The target was a heavy-metal-associated domain-containing protein from an unclassified Croceitalea, and the sequence used may represent just one domain of it. The site consisted mostly of loops, with small contributions from helices and strands. The binder was a nanobody of 123 residues.

Target sequence: MRFKKNILPFIALLATISSFGQKQQTNLTTIEITISGMACQEGCADVINENIKNLTGVQNSEVSFEIGKAIVSYDSLIIPIDSIKQKIIATKVKNYNYVIEAIQTKQ

Starting nanobody: QVQLVETGGGLVQAGGSLRLSCAASGSTSSIYATGWFRQAPGKEREFVATISRDGGIIYYADSVKGRFTISRDNGKNMVYLQMHSLKPEDTAIYYCAARLRSEDKGRPREGYWGQGTQVTVSS

Residues are numbered sequentially along each chain, not by an antibody convention. Every structure and effect described here was computed, and none was measured.

In the starting model, the nanobody's Tyr32 (CDR1) and Thr50, Ile57 and Tyr59 (CDR2) gathered around target Thr56 and Ile78. Its framework residues Phe37 and Phe47 met target Leu77 and Pro80, while CDR3 reached target Gly21 to Thr26 and Asp75 to Ile78. Each candidate was built from the best design so far, the incumbent, and compared with it.

As a variant of the starting design, the candidate with glutamate 110 to tryptophan and tyrosine 112 to asparagine was predicted to be a weaker binder. In CDR3, Glu110 had formed a salt bridge with target Lys23, and Tyr112 had rested against target Gly21 and Lys23. Tryptophan cannot supply that charge pairing, but the variant had no reliable pose from which to apportion the loss.

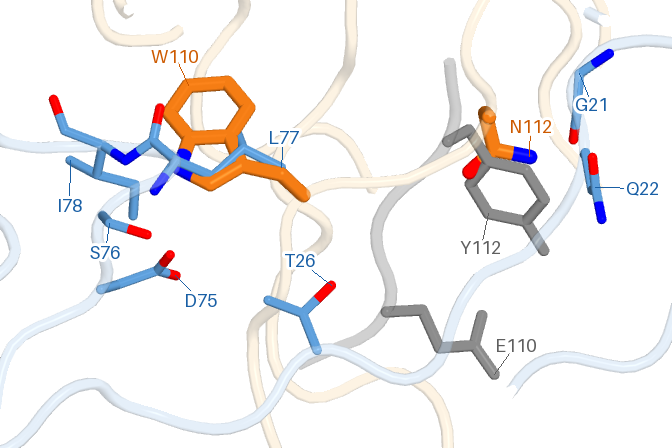
Glu110 to tryptophan and Tyr112 to asparagine, overlaid on the earlier pose near target Gly21, Thr26 and Asp75 to Ile78, with old side chains gray, new ones orange and target residues blue. Throughout, dashed lines are the polar contacts of just the one model drawn; the text counts only contacts that most of the models share.

Once tyrosine 112 to histidine was introduced alone, the predicted interaction weakened greatly. The smaller, more polar ring may have covered target Gly21 and Lys23 less well, although the model could not place this variant with confidence. The starting design remained the incumbent.

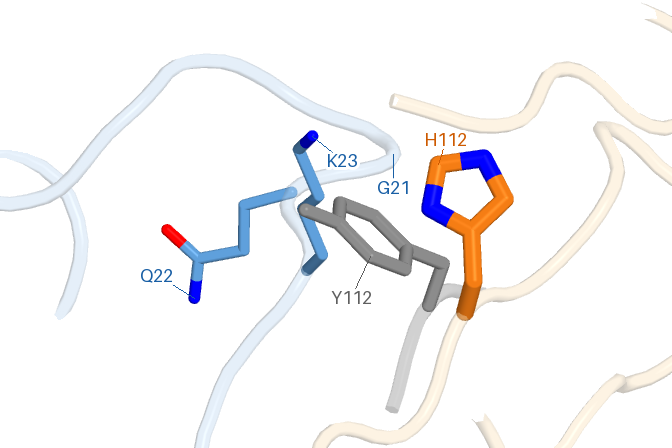
Tyr112 to histidine, beside target Gly21, Gln22 and Lys23.

Compared with the incumbent, alanine 33 to threonine was predicted to bind better. This CDR1 alanine had only grazed target Ile78, whereas the larger, branched threonine packed against it, plausibly filling spare room. Binder Phe47 also gained contact with target Ile78 and Ile79, and binder Asp62 a backbone hydrogen bond to target Asp82, while binder Gln115 left target Phe20. The substitution was carried forward.

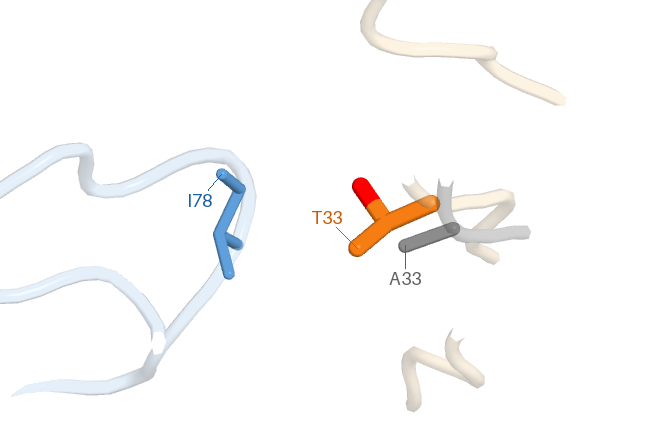
Ala33 to threonine, beside target Ile78.

For glycine 111 to alanine with tyrosine 112 to glutamine, predicted affinity was higher than the incumbent's. Gly111 had by now only brushed target Gln24, and Ala111 just reached target Leu77; neither tyrosine nor glutamine at 112 held a steady contact. The pose shifted, and these slight contacts did not explain the gain, though alanine may have stiffened CDR3. Both substitutions were kept.

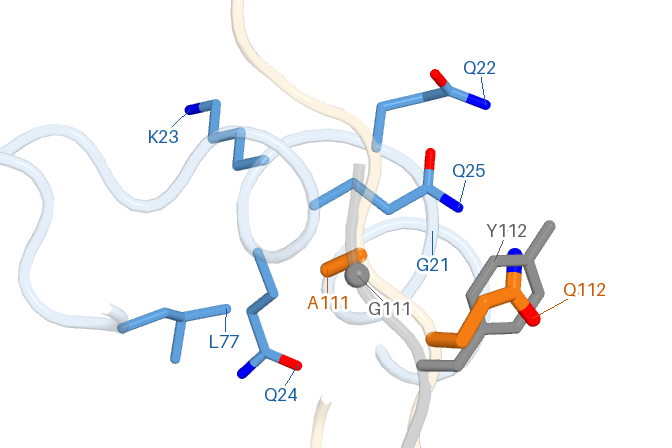
Gly111 to alanine and Tyr112 to glutamine, near target Gly21 to Gln25 and Leu77.

The computed affinity of the variant with isoleucine 57 to tyrosine and arginine 99 to leucine came out far behind the incumbent's. Tyr57 retained the contact with target Thr56 and added target Ile78. In CDR3, Arg99 had lain against target Leu77 and Ile78 and formed a salt bridge with target Asp75, but leucine reached only Ile78. The pose moved, bringing binder Pro108 onto target Gln25 and binder Thr33 off target Ile78. Either substitution could have disturbed the fit.

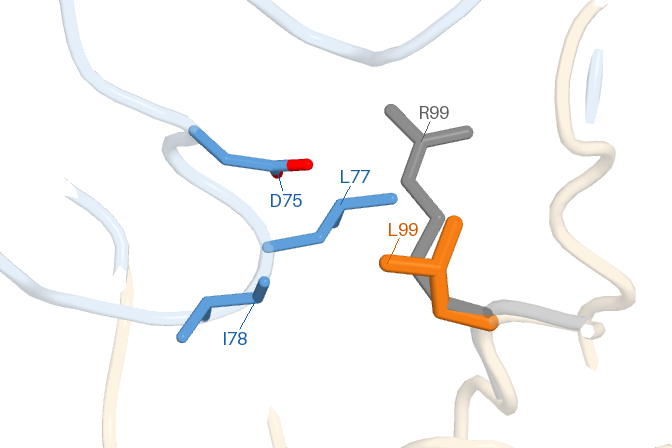
Arg99 to leucine near target Asp75, Leu77 and Ile78, with the old binder overlaid on the new pose.

Predicted binding after tyrosine 59 to threonine was much weaker. Tyr59 had hydrogen-bonded to the backbone of target Thr56 while lying against that residue and target Ile78, Ile79, Pro80 and Ser83. Threonine also has a hydroxyl but was probably too short to span this surface, and no dependable pose emerged.

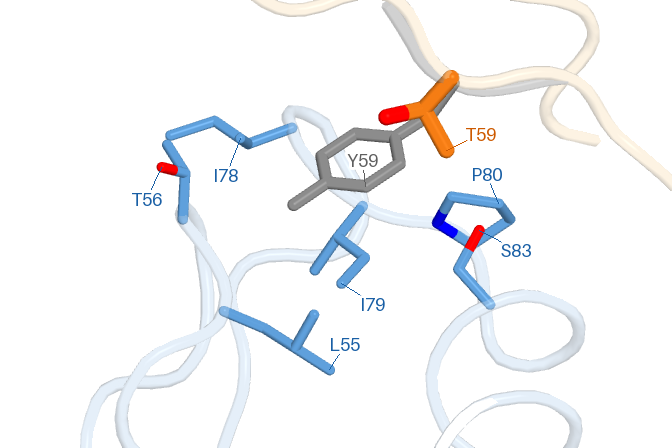
Tyr59 to threonine, overlaid on the earlier pose near target Thr56, Ile78 to Pro80 and Ser83.

As a variant of the incumbent, tyrosine 59 to phenylalanine was predicted to be a far weaker binder. It preserved the ring and removed only the hydroxyl, yet its placement became uncertain. This suggested that the hydrogen bond to the backbone of target Thr56 mattered, and that hydrophobic packing alone was insufficient.

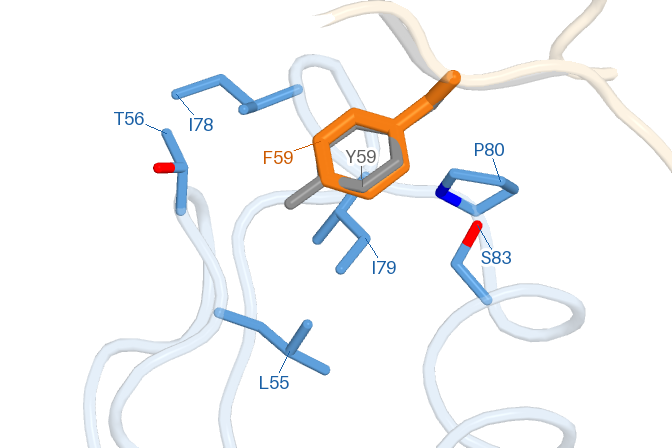
Tyr59 to phenylalanine, overlaid on the earlier pose near target Thr56, Ile78 to Pro80 and Ser83.

Once tyrosine 32 to phenylalanine and tyrosine 59 to histidine were introduced, the modelled interaction weakened sharply. Tyr32 had rested on target Ile78, a contact that phenylalanine could in principle maintain. Histidine can donate a hydrogen bond but has less reach than tyrosine, making position 59 the likelier cause. The model offered no trustworthy pose to check this.

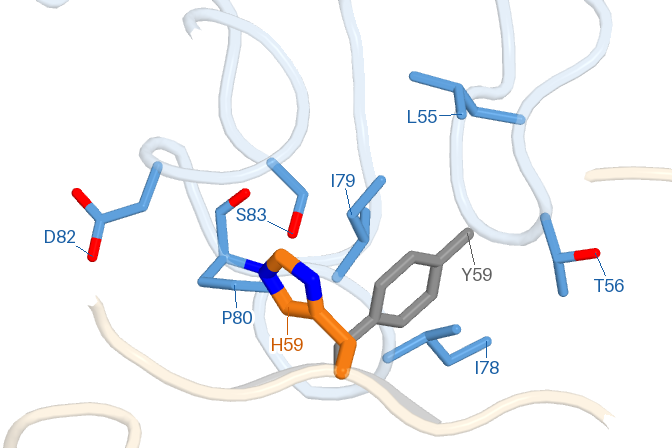
Tyr59 to histidine, overlaid on the earlier pose near target Thr56, Ile78 to Pro80, Asp82 and Ser83.

Against the incumbent, threonine 50 to valine with tyrosine 59 to leucine was predicted to bind far worse. Thr50 had both packed against target Ile78 and hydrogen-bonded to its backbone. Valine has a similar shape without the hydroxyl, so the pair removed two side-chain partners for the target's backbone at once. The binding arrangement was left unresolved.

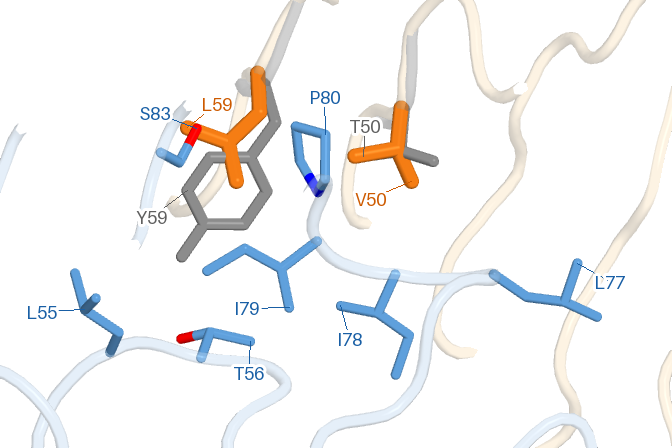
Thr50 to valine and Tyr59 to leucine, overlaid on the earlier pose near target Thr56, Leu77 to Pro80 and Ser83.

For threonine 33 to phenylalanine with threonine 50 to phenylalanine, predicted affinity was far lower. Both threonines had fitted against target Ile78. Two large rings probably crowded that space, besides removing the hydroxyl at 50, and the model found no convincing placement.

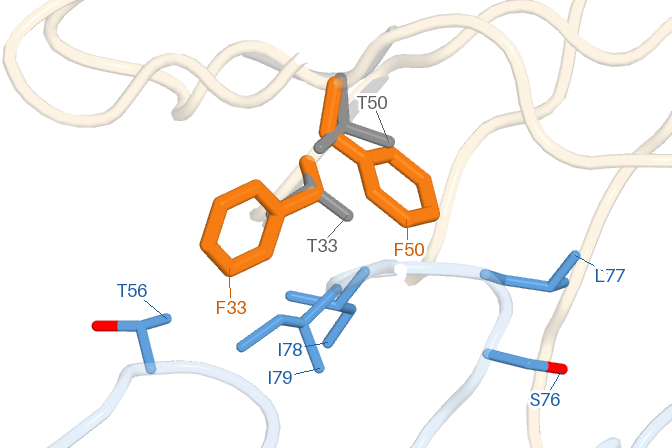
Thr33 and Thr50 to phenylalanine, overlaid on the earlier pose near target Thr56 and Ser76 to Ile79.

The expected affinity of the variant with threonine 50 to phenylalanine and arginine 99 to glutamine came out well behind the incumbent's. It gave up the hydrogen-bonding group facing target Ile78 and the charge facing target Asp75, and yielded no reliable pose. Phe50 was shared with the preceding candidate, which cast suspicion on it without isolating its effect.

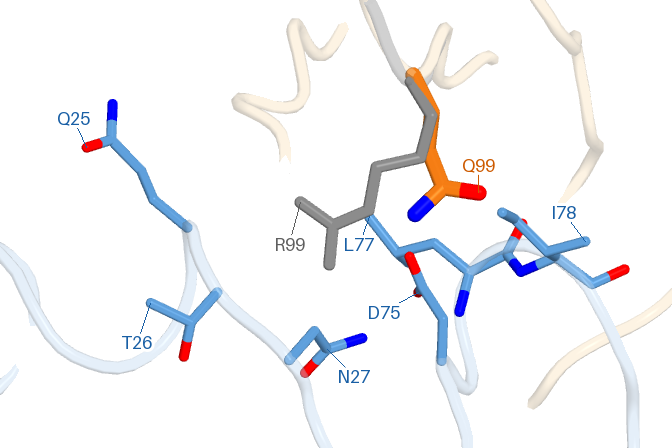
Arg99 to glutamine, overlaid on the earlier pose near target Thr26, Asp75, Leu77 and Ile78.

Predicted binding after isoleucine 57 to valine and arginine 99 to valine was stronger. Val57 still touched target Thr56. Val99 surrendered the salt bridge to target Asp75 but packed against target Thr26, Leu77 and Ile78. Binder Tyr32 gained target Thr56, and binder Arg109 formed hydrogen bonds with target Thr26, including one between the backbones. The smaller side chains may have let the chains settle closer, though neither could be credited alone. The salt bridge was evidently dispensable, and this candidate became the incumbent.

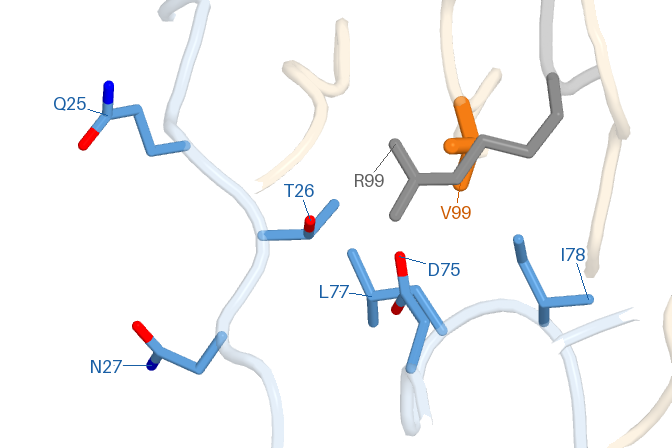
Arg99 to valine, near target Thr26, Asp75, Leu77 and Ile78.

As a variant of this incumbent, tyrosine 32 to phenylalanine with tyrosine 59 to phenylalanine was predicted to be a much weaker binder. Both tyrosines had contacted target Thr56 and Ile78, and the variant's pose was uncertain. Losing the hydroxyl at 59 had already been damaging alone, so little could be inferred about position 32.

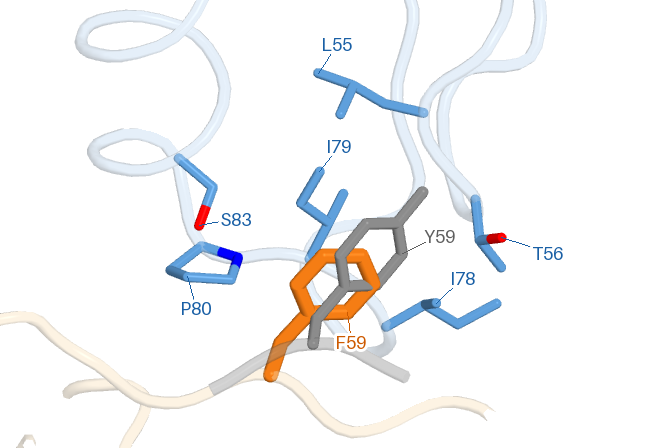
Tyr59 to phenylalanine, beside target Thr56, Ile78 to Pro80 and Ser83.

Once tyrosine 59 to arginine was introduced, the computed interaction weakened greatly, leaving no well-defined pose. Arginine has the length and the hydrogen-bond donors to reach a backbone such as that of target Thr56. A flexible, charged chain was presumably a poor replacement for a ring lying against target Ile78, Ile79 and Pro80.

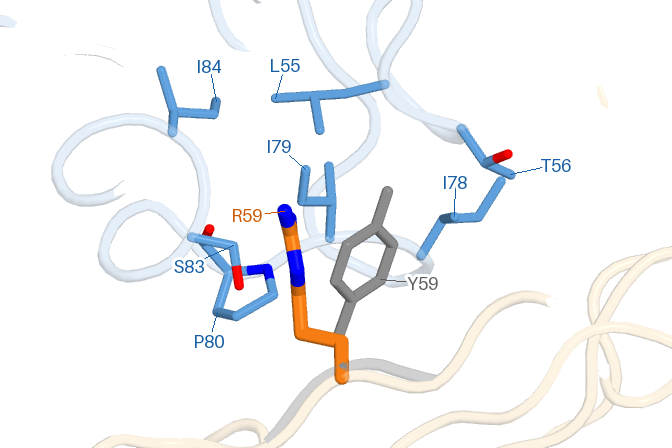
Tyr59 to arginine, overlaid on the earlier pose near target Thr56, Ile78 to Pro80, Ser83 and Ile84.

Compared with the incumbent, arginine 109 to leucine with glutamate 110 to tyrosine was predicted to bind far worse and could not be placed reliably. Arg109 had bonded to target Thr26 through backbone interactions, which leucine need not abolish. Glu110 had paired with target Lys23, and losing that salt bridge was a plausible cause, as in the earlier tryptophan variant, though never tested alone.

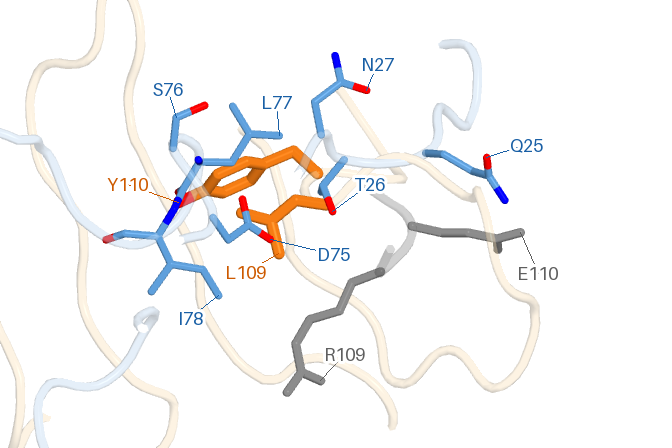
Arg109 to leucine and Glu110 to tyrosine, overlaid on the earlier pose near target Gln25 to Asn27 and Asp75 to Ile78.

For tyrosine 59 to threonine with alanine 111 to proline, predicted affinity was much lower, and the pose was again unresolved. Ala111 now shared a backbone hydrogen bond with target Gln24, which proline, with its constrained backbone and missing amide hydrogen, might disrupt. The threonine could, however, have accounted for the loss by itself.

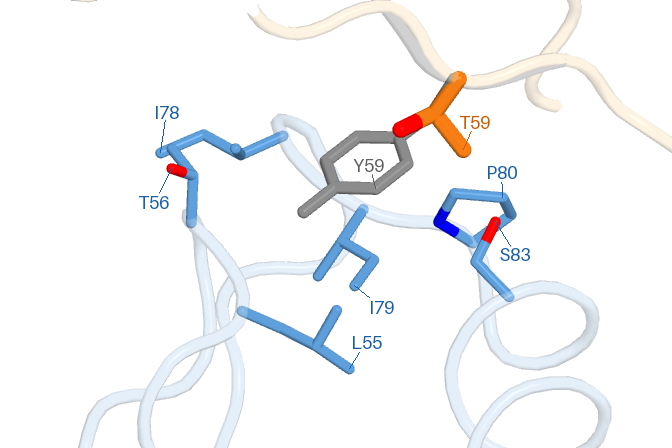
Tyr59 to threonine, overlaid on the earlier pose near target Thr56, Ile78 to Pro80 and Ser83.

The modelled affinity of the variant with arginine 53 to tryptophan and arginine 107 to tyrosine came out about even with the incumbent's. Position 53 in CDR2 had no lasting target contact in either form. In CDR3, Arg107 had none either, but Tyr107 lay against target Thr26, Leu28, Gln59 and Asp75 and hydrogen-bonded to Asp75. Binder Pro108 gained target Gln25, while binder Tyr32 lost target Thr56. The broader contact brought no net benefit, and the pair was not kept.

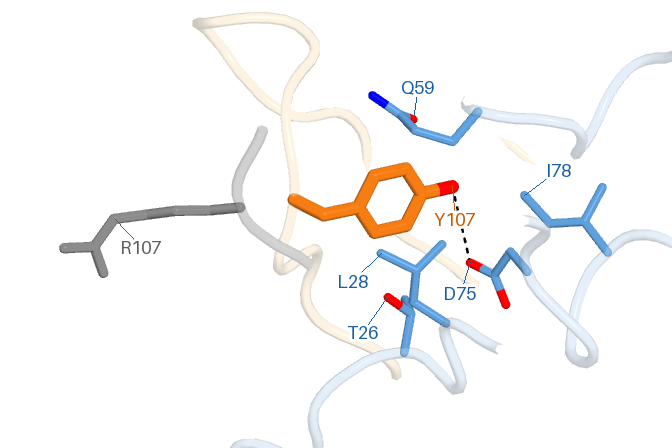
Arg107 to tyrosine, near target Thr26, Leu28, Gln59, Asp75 and Ile78.

Predicted binding after tyrosine 59 to asparagine and glycine 106 to glutamine was far weaker, with no credible pose. Gly106 in CDR3 had only skimmed target Gln59. Asparagine offered a hydrogen-bond donor without tyrosine's reach or ring, so the outcome fitted the pattern at binder position 59, although the glutamine could have contributed.

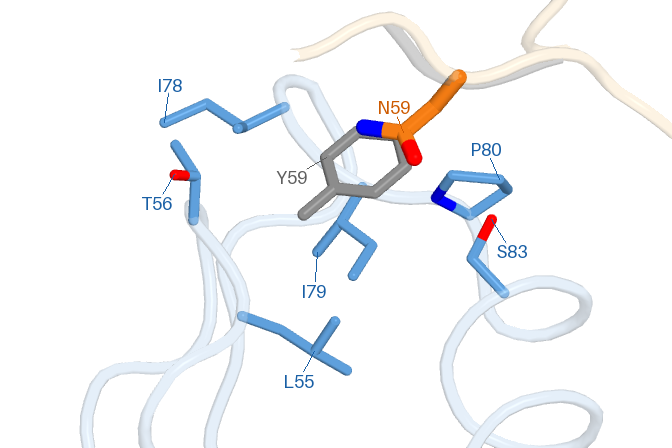
Tyr59 to asparagine, overlaid on the earlier pose near target Thr56, Ile78 to Pro80 and Ser83.

As a variant of the incumbent, valine 99 to isoleucine was predicted to be a weaker binder. Isoleucine touched the same target residues, Thr26, Leu77 and Ile78, but binder Thr33 lost its packing against Ile78, as it had in the Leu99 variant. One extra carbon may have been enough to push the neighbouring surface away.

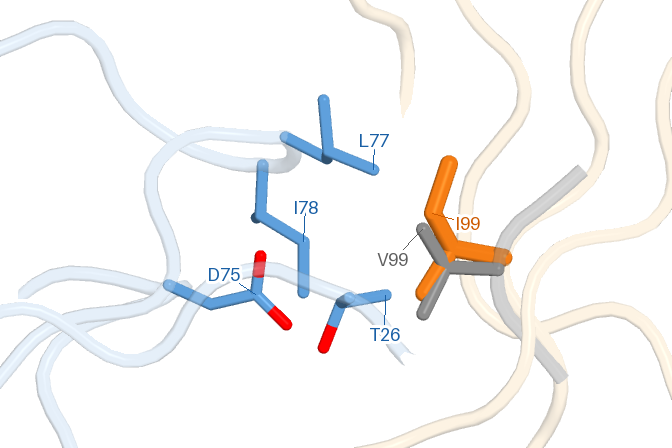
Val99 to isoleucine, near target Thr26, Asp75, Leu77 and Ile78.

The best design overall therefore carried alanine 33 to threonine, isoleucine 57 to valine, arginine 99 to valine, glycine 111 to alanine and tyrosine 112 to glutamine. It was predicted to bind far better than the starting nanobody, with a confidently modelled interface.

Final nanobody: QVQLVETGGGLVQAGGSLRLSCAASGSTSSIYTTGWFRQAPGKEREFVATISRDGGVIYYADSVKGRFTISRDNGKNMVYLQMHSLKPEDTAIYYCAAVLRSEDKGRPREAQWGQGTQVTVSS

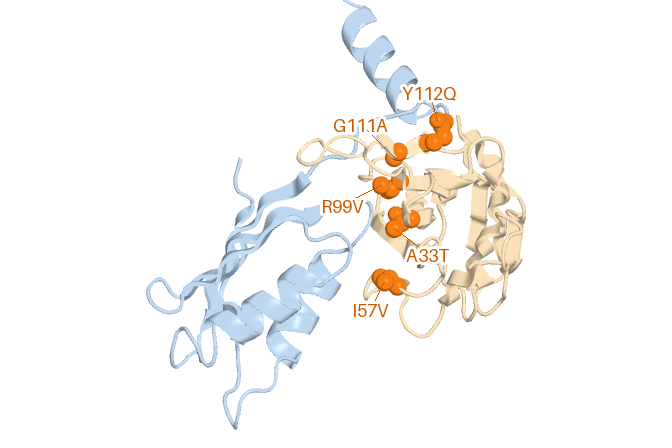
The final complex, with the target pale blue, the binder pale orange and side chains that differ from the start shown as orange spheres.

The predictions favored a binder that fitted closely around target Leu77 and Ile78 while hydrogen-bonding to nearby backbone. The clearest preference was tyrosine at binder position 59, with its ring against target Ile78 to Pro80 and its hydroxyl available to target Thr56. Compact side chains suited the surrounding positions: threonine at 33 and 50, and valine at 57 and 99. Binder Tyr32, Phe37, Phe47 and Trp113 supplied the aromatic packing. Along the target's other loop, the favored design paired Glu110 with target Lys23 and made backbone-mediated hydrogen bonds from Arg109, Ala111 and Gln112 to target Thr26, Gln24 and Gly21, respectively.

The predictions argued against replacing Tyr59 or enlarging Val99 and, less firmly because the substitutions came in pairs, against rings at 33, 50 or 57 and removal of the charge at 110. Neither a salt bridge nor added contact with target Asp75 was needed for the best predicted binding.